Substitutions in a minibinder against guanine-specific ribonuclease N1 and T1

The target is guanine-specific ribonuclease N1 and T1, from Streptomycetaceae.

Target sequence: MARASFFVSVAGIPLLTATGIPAPSPASAVSPAPGAAARPADVYDPPWPVERFPAQVKKACAIWKGLGWPKAPRAQDYQVPMSRPLVIRGSNVYRNLSRDLPTDGAYREYDVNPRRPGQHRDAERIVRDEGAHAVWYTGDHYSNFRKIESGCE

Starting binder sequence: QTFLEKVDDQISYYSDDYRIAQGYFEMYKAQLEAAEAAGGGSEEAEAERASLRRMRDKYELLAQYAAELVQRFQYFRRHGAEEEFRALLQQ

In silico complex, binder last:
């Protein structure tokens, strides 16, 4: 109970009992992408220029750069320019709870894929260090990260 | 944007995070069970099991975090707890 990682995430707020408080349904869980293999701790994929990622990653970088890499206390939908009714969600703090990225960074996360309002989000993210402007891609909801060496700063 | 719209945005966001994290949790849990059943005493087999445990535990944590925030925002919504909602967002 007194583990610091637990208390940093939800410390100071009593855990309400699960009876009568619905958790999100397990039947709605998103299936992981193929190739989400476990890796040894502290192994990172080598950096790639943005052009080596799926084409939508480069498009997402351009969208977010054009929006100015916004910062908000919570995730928000942003209008994709000239692509109504598509929105793209992000700008919230990425808390790095599993220490997957360097612990001295301050991170925000941004979706890769636009969607129609109300559609569920997928597992692809761009995570950006606000200070260093280093940018990381994950296609598997934080299982693996690869640094975008160029083209997304 | 009204309080209800703002709190519903947060519920939607963490509900999506929960669904995704739960999916990865179930995948790594199943892979770990298969690797434990297969056994093997080699360094490679032990490293694979250790890595799968780390990933299973990671997504358990991420799913728990998302689920707790959904529950807290649902509580704020149900009770009109706007000041508690704003306080949580500043954390």
């Amino acid at each position: 109970m007194a583990r610091a990682s637990f208390f940093v995430s939800v410390a100071g707020i009593p855990l309400l009992t699960a009876t009568g408080i619905p958790a999100p349904s397990p039947a709605s869980a998103v299936s992981p992408a193929p190739g989400a293999a476990a890796r040894p701790a502290d192994v990172y994929d080598p950096p790639w220029p943005v052009e080596r990622f799926p084409a939508q990653v480069k498009k997402a970088c351009a969208i977010w750069k054009g929006l100015g890499w916004p910062k908000a206390p919570r995730a928000q939908d942003y209008q994709v320019p000239m692509s109504r009714p598509l929105v793209i969600r992000g700008s919230n703090v990425y808390r790095n709870l599993s220490r997957d990225l360097p612990t001295d960074g301050a991170y925000r996360e941004y979706d890769v894929n636009p969607r129609r309002p109300g559609q569920h989000r997928d597992a692809e993210r761009i995570v950006r260090d606000e200070g260093a402007h280093a940018v990381w891609y994950t296609g598997d909801h934080y299982s693996n990260f690869r640094k975008i060496e160029s083209g997304c700063e | 944007q009204t309080f209800l719209e703002k709190v519903d945005d947060q519920i939607s966001y963490y509900s999506d995070d929960y669904r995704i994290a739960q999916g990865y949790f179930e995948m790594y849990k199943a892979q770990l069970e298969a690797a434990e059943a297969a056994g093997g005493g080699s360094e490679e087999a032990e490293a694979e099991r250790a890595s799968l445990r780390r990933m299973r535990d990671k997504y358990e944590l991420l799913a728990q975090y998302a689920a707790e925030l959904v529950q807290r925002f649902q509580y704020f919504r149900r009770h009109g707890a706007e000041e508690e909602f704003r306080a949580l967002l500043q954390q």

Every structure and effect described here comes from a computational model's assessment of the interface, and none has been measured.

Step 1 makes Y13H+D16E+K58R in the starting binder, our initial baseline. Y13 rests on target A75, R89 and R121 and hydrogen-bonds to target N92 and E109. D16 hydrogen-bonds to target H120 and the R121 backbone, and K58 forms a salt bridge with target D100. The combination is predicted to destabilize the complex greatly, leaving no reliable binding arrangement. E16 and R58 keep their charges, but their extra length may misalign polar contacts; this step alone cannot assign blame.

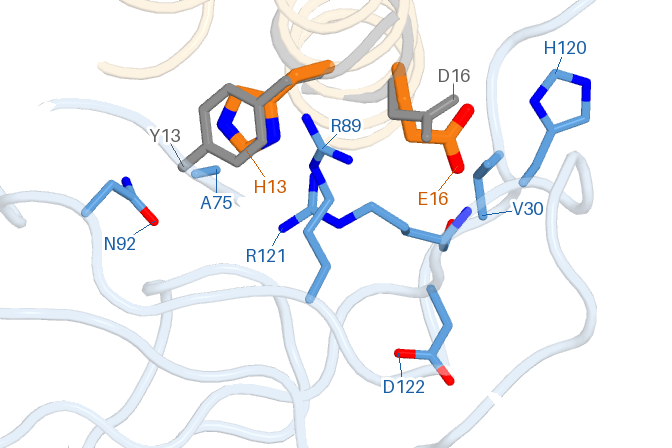
Y13H+D16E overlaid on the baseline pose, with old side chains gray, new ones orange and target residues, including R89, H120 and R121, blue. Each close-up shows one of several predicted models, with close polar atoms joined by dashes; a bond that most other predictions lack is treated as absent in the text.

Step 2 tries Y28V+S51M+M55S. Y28 lies against target A37 and A38 and hydrogen-bonds to target S143 and the A36 backbone. M55 also contacts target A38 and S143, while S51 only grazes the surface. This set is predicted to destabilize the complex. The new contacts are uncertain, but shrinking two side chains on the same patch plausibly leaves a gap.

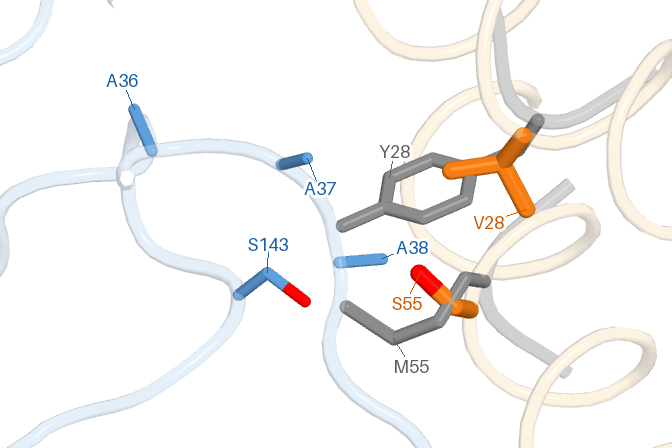
Y28V+M55S beside target A36, A37, A38 and S143.

Step 3 introduces A21Q+M27H+R72W. A21 brushes target H141, M27 sits against target P32, and R72 leans on target I13. Together they are predicted to destabilize the complex severely. The binder cannot be placed with confidence, so crowding by the larger glutamine or tryptophan is only a guess.

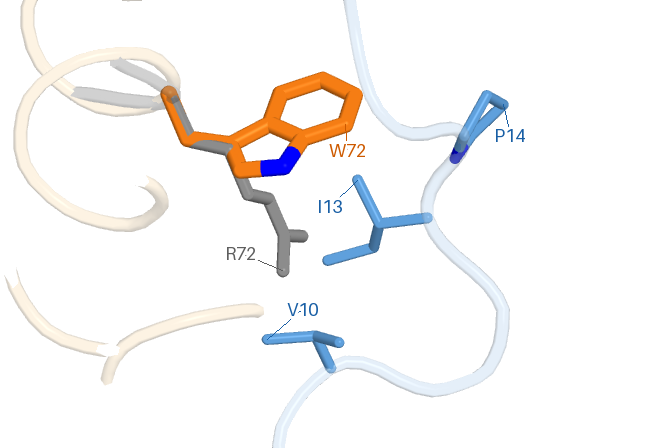
R72W overlaid on the baseline pose near target V10, I13 and P14.

Step 4 is a single substitution, Y65E, in the binder's second helix, where the tyrosine packs against target V10 and L97. It is predicted to destabilize the complex strongly. No dependable contacts emerge, but a carboxylate is costly to strip of water and is probably a poor replacement for a ring against these hydrophobic partners.

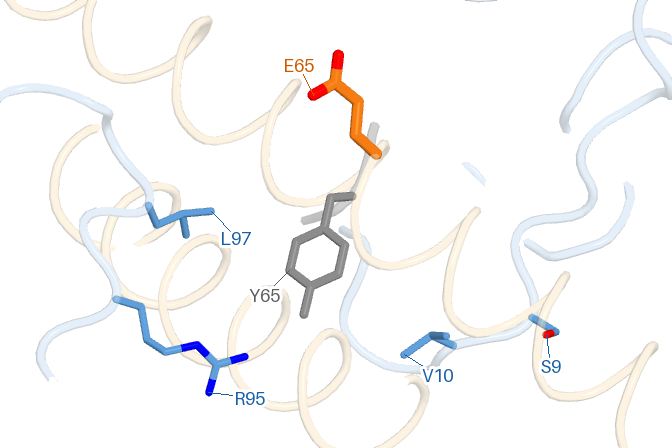
Y65E with target V10, R95 and L97.

Step 5 combines D16P+M55F+Q71R. D16 holds target H120 and R121, M55 meets target A38 and S143, and Q71 touches target I21. The prediction is a large destabilization, with no well-defined pose. Proline is a natural suspect, since it removes the aspartate's hydrogen bonds and tends to break helices, though either companion could contribute.

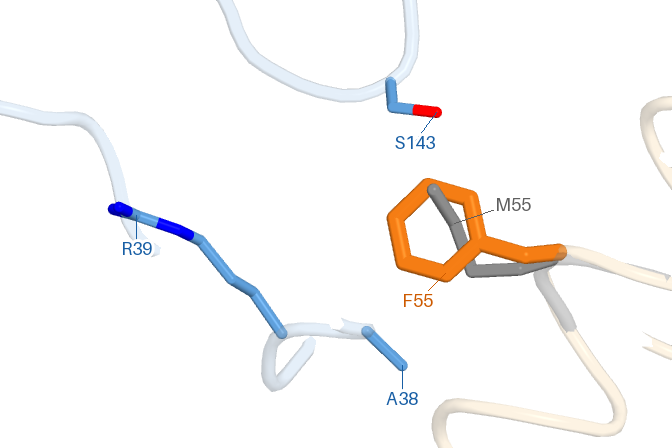
M55F overlaid on the baseline pose near target A38, R39 and S143.

Step 6 makes K58E in the second helix. Besides pairing with target D100, the lysine lies along target S98 and Y142 and hydrogen-bonds to the latter's backbone. The substitution is predicted to destabilize the complex sharply. The glutamate's position is unresolved, but the reversal probably turns attraction to target D100 into repulsion.

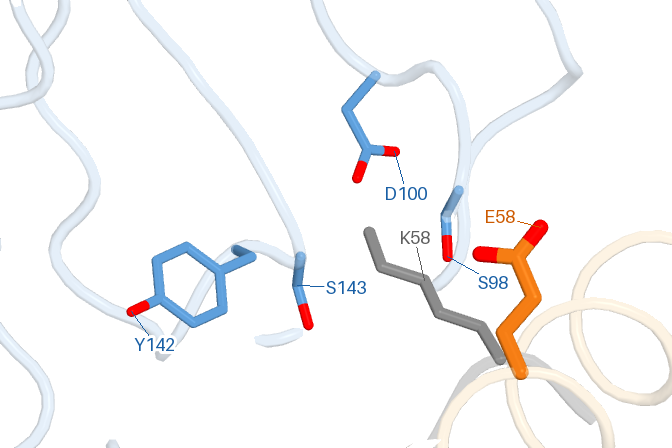
K58E overlaid on the baseline pose near target S98, D100 and Y142.

Step 7 tests D16W+Y28T+Q91D. D16 hydrogen-bonds to target H120, Y28 to target S143, and the backbone of the terminal Q91 to target R95. The trio is predicted to destabilize the complex heavily, and its contacts cannot be trusted. Tryptophan may be too bulky for the aspartate's polar site and threonine too short to replace tyrosine, but these effects are not separable.

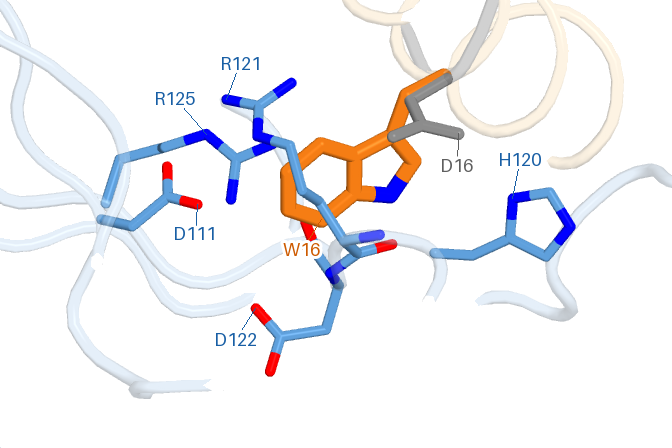
D16W overlaid on the baseline pose near target H120, R121 and D122.

Step 8 brings Q1D+Y13T+I20K. Q1 has no lasting contact, Y13 sits among target A75, R89 and R121, and I20 nestles against target V30, D122 and H141. These substitutions are predicted to destabilize the complex greatly. With no credible pose to inspect, lost ring packing at binder position 13 and a buried charge at 20 both remain possible causes.

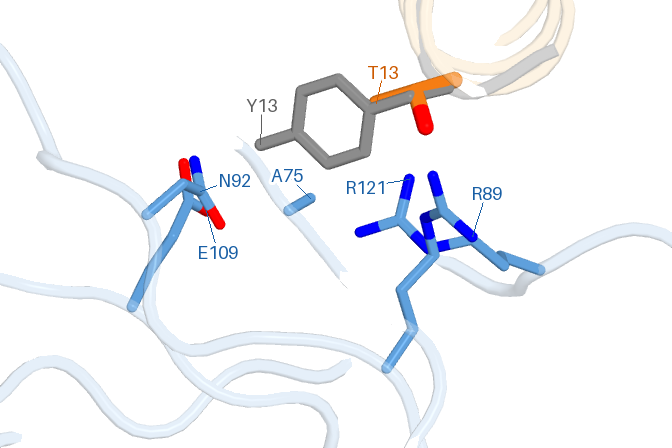
Y13T overlaid on the baseline pose near target A75, R89 and R121.

Step 9 is Q74K, at a second-helix glutamine that only skims target P22. It is predicted to destabilize the complex. The binder's placement becomes uncertain, which so slight an original contact does not explain.

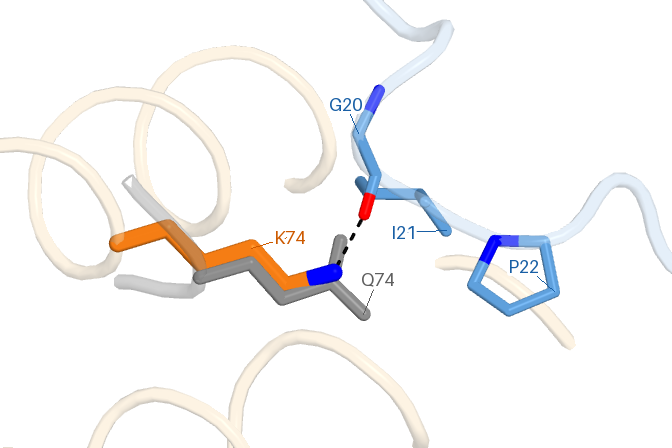
Q74K beside target G20, I21 and P22.

Step 10 takes Y13H alone, replacing the first-helix tyrosine that rests on target A75, R89 and R121 and hydrogen-bonds to target N92 and E109. This is predicted to stabilize the complex greatly, and it becomes the baseline. H13 still packs against target A75 and R89 but now hydrogen-bonds to target R89 and R121. Elsewhere, binder Q71 leaves target I21, and binder D9 approaches the like-charged target D77. Histidine probably suits the arginines because it offers a compact ring that can accept a hydrogen bond. In hindsight, the loss in step 1 points to D16E, K58R or their interplay with H13.

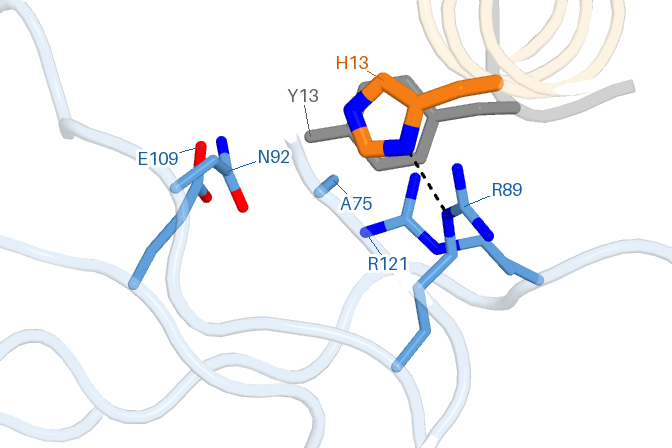
Y13H among target A75, R89, N92, E109 and R121.

Step 11 adds Y18L to this baseline, in which the first-helix tyrosine lies against target P24. The predicted stability of the complex is about unchanged, so Y18 stays. The leucine finds no steady partner, the pose shifts, and binder R19 loses its contact with target A29. These contacts appear to contribute little.

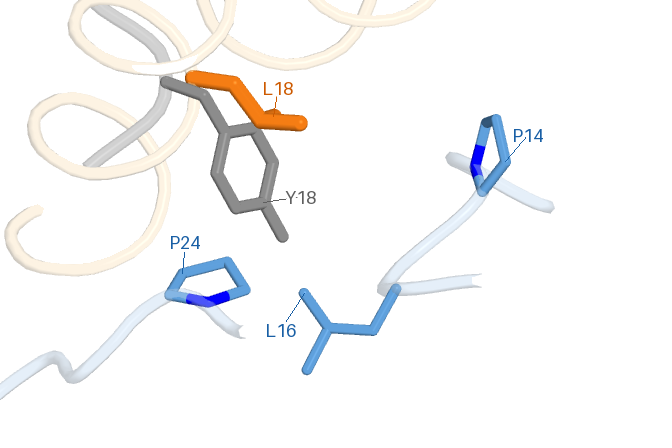
Y18L with target P14, L16 and P24.

Step 12 tries Q31F, where the first-helix glutamine scarcely reaches target A38. It is predicted to destabilize the complex severely, and no reliable pose results. The rigid ring may lack room, but the contacts give no clear explanation.

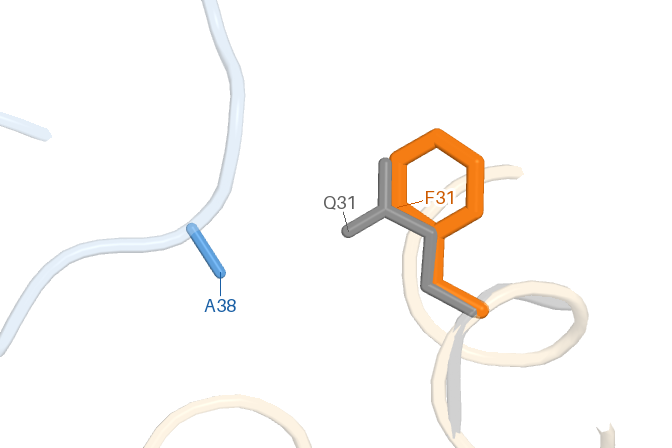
Q31F overlaid on the baseline pose near target A38.

Step 13 makes D9E in the first helix. In the current baseline, D9 forms salt bridges with target R74 and R89 while lying near target D77. The substitution is predicted to destabilize the complex strongly. Its new contacts are unresolved, but since the charge is the same, geometry is the likely cause: an extra methylene could carry the carboxylate away from the arginines or toward target D77.

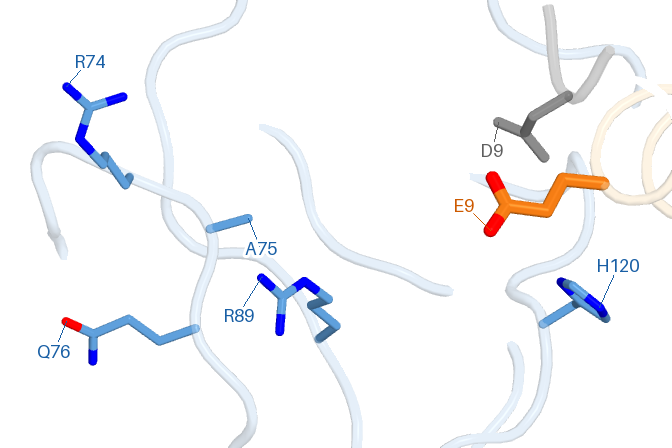
D9E near target R74, Q76 and R89.

Step 14 places one substitution in each helix, E26D+S51T+L88F. E26 grazes target P26, S51 now hydrogen-bonds to the backbone of target R39, and L88 has no regular partner. The set is predicted to stabilize the complex, and all three are carried forward. T51 packs against target A38 and R39, while D26 and F88 only brush target A29 and R74, respectively. Binder Y14, R54 and Y65 gain hydrogen bonds to target R74, the R39 backbone and R95, in that order, while binder R19 and L52 lose packing contacts. Threonine's added methyl and these wider adjustments may both help, but no single substitution can take the credit.

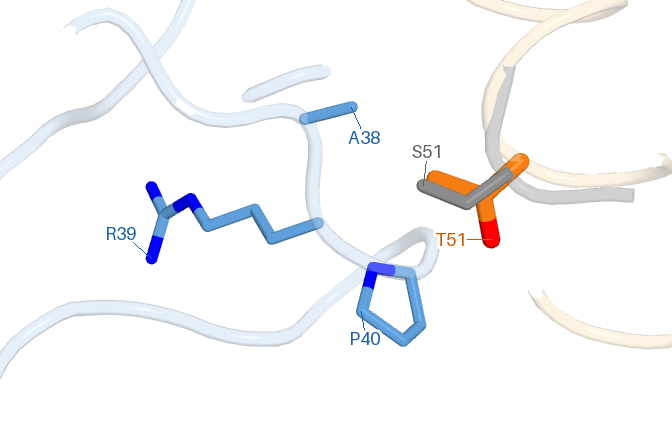
S51T beside target A38, R39 and P40.

Step 15 introduces I20R, at the first-helix isoleucine tucked against target V30, D122 and H141. A large destabilization of the complex is predicted, with the binder's placement in doubt. Although target D122 might seem to invite a positive charge, the site probably prefers a compact hydrophobic group, a reading that also fits the I20K combination in step 8.

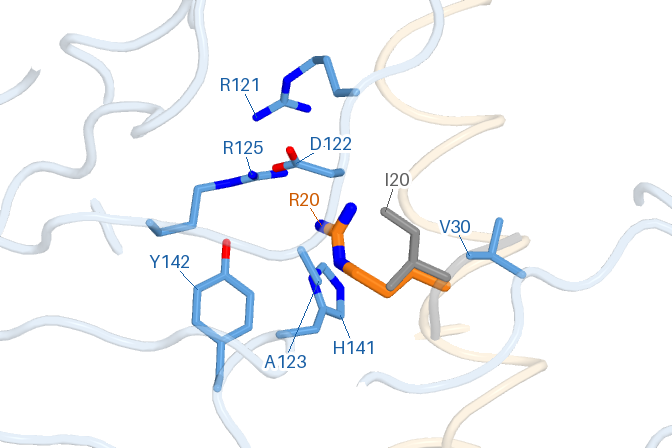
I20R overlaid on the baseline pose near target V30, D122 and H141.

Step 16 tests D57L, at a second-helix position without a steady target contact. It is predicted to leave the complex about as stable as before, and the baseline is kept. Leucine finds no partner either, probably because this position lies outside the interface.

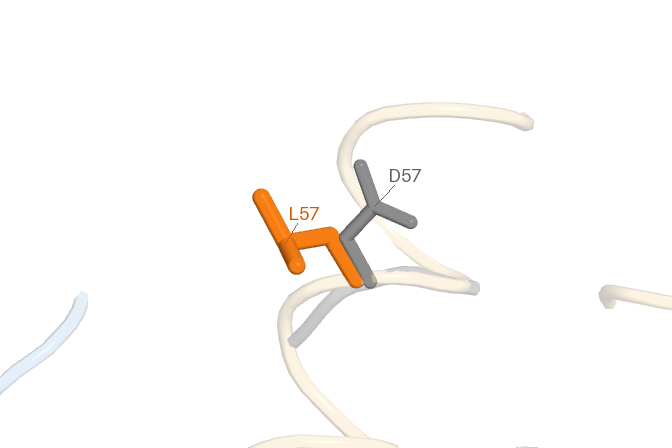
D57L, with no target residue near enough to draw.

Step 17 makes Y59Q in the second helix. The tyrosine packs against target H141 and S143, hydrogen-bonding to both backbones and to the serine side chain. The substitution is predicted to stabilize the complex and joins the baseline. Q59 hydrogen-bonds to the backbone of target H141 and to the side chains of target H141 and S143. The pose shifts: binder Q1 and D9 gain a hydrogen bond and a salt bridge, respectively, with target R74, and binder Y14 switches from target R74 to N92. Binder Y18 leaves target P24, and binder R19 loses its backbone hydrogen bond to target V30. The slimmer, flexible amide may satisfy this polar loop while letting the whole binder settle differently.

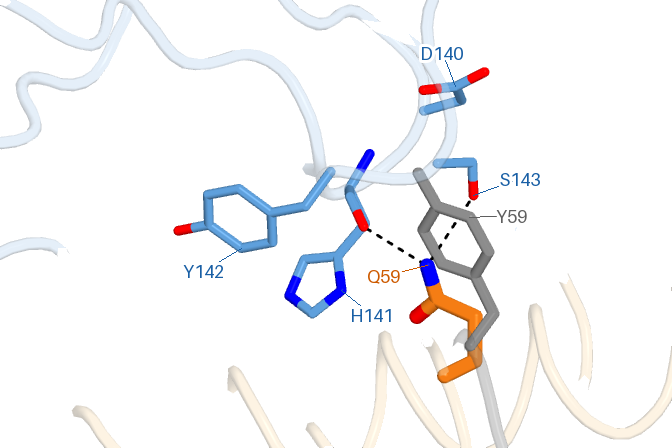
Y59Q with target D140, H141, Y142 and S143.

The best design overall carries Y13H+E26D+S51T+Y59Q+L88F and is predicted to form a far more stable complex than the starting binder.

Final binder sequence: QTFLEKVDDQISHYSDDYRIAQGYFDMYKAQLEAAEAAGGGSEEAEAERATLRRMRDKQELLAQYAAELVQRFQYFRRHGAEEEFRAFLQQ

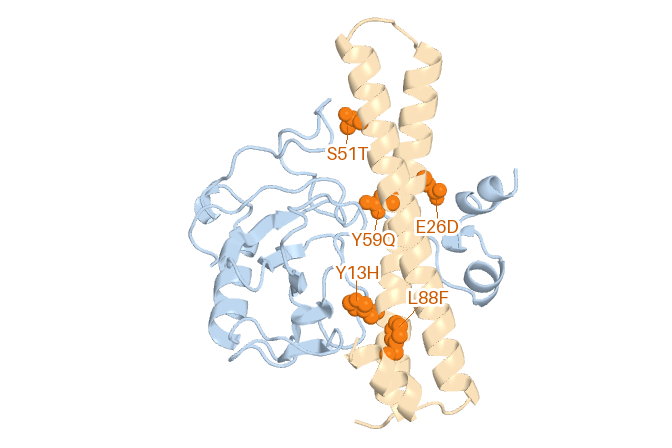
The whole final complex, with the target pale blue, the binder pale orange and side chains that differ from the start as orange spheres.

Against this target, the predictions favor a first helix that meets the arginine-rich patch with compact acidic and hydrogen-bonding side chains. Histidine is preferred at binder position 13, beside target R89 and R121, and aspartate at 9, beside target R74 and R89. In the final model, binder D16 and D17 extend this network to target H120, R121 and R125, although neither is tested alone. Binder position 20 favors isoleucine over arginine against target D122 and H141, and binder Y24 and Y28 cover the target loop from D140 to S143.

On the binder's second helix, the predictions favor lysine at 58 to pair with target D100, glutamine at 59 to hydrogen-bond with target H141 and S143, and tyrosine at 65 against target R95 and L97. Threonine at 51 is supported only together with D26 and F88, while binder positions 18 and 57 tolerate leucine without gain. The predictions argue against glutamate at binder positions 9, 58 and 65, a long positive side chain at 20, phenylalanine at 31 and lysine at 74. As D9E suggests, keeping the charge may not be enough when the side chain's length changes.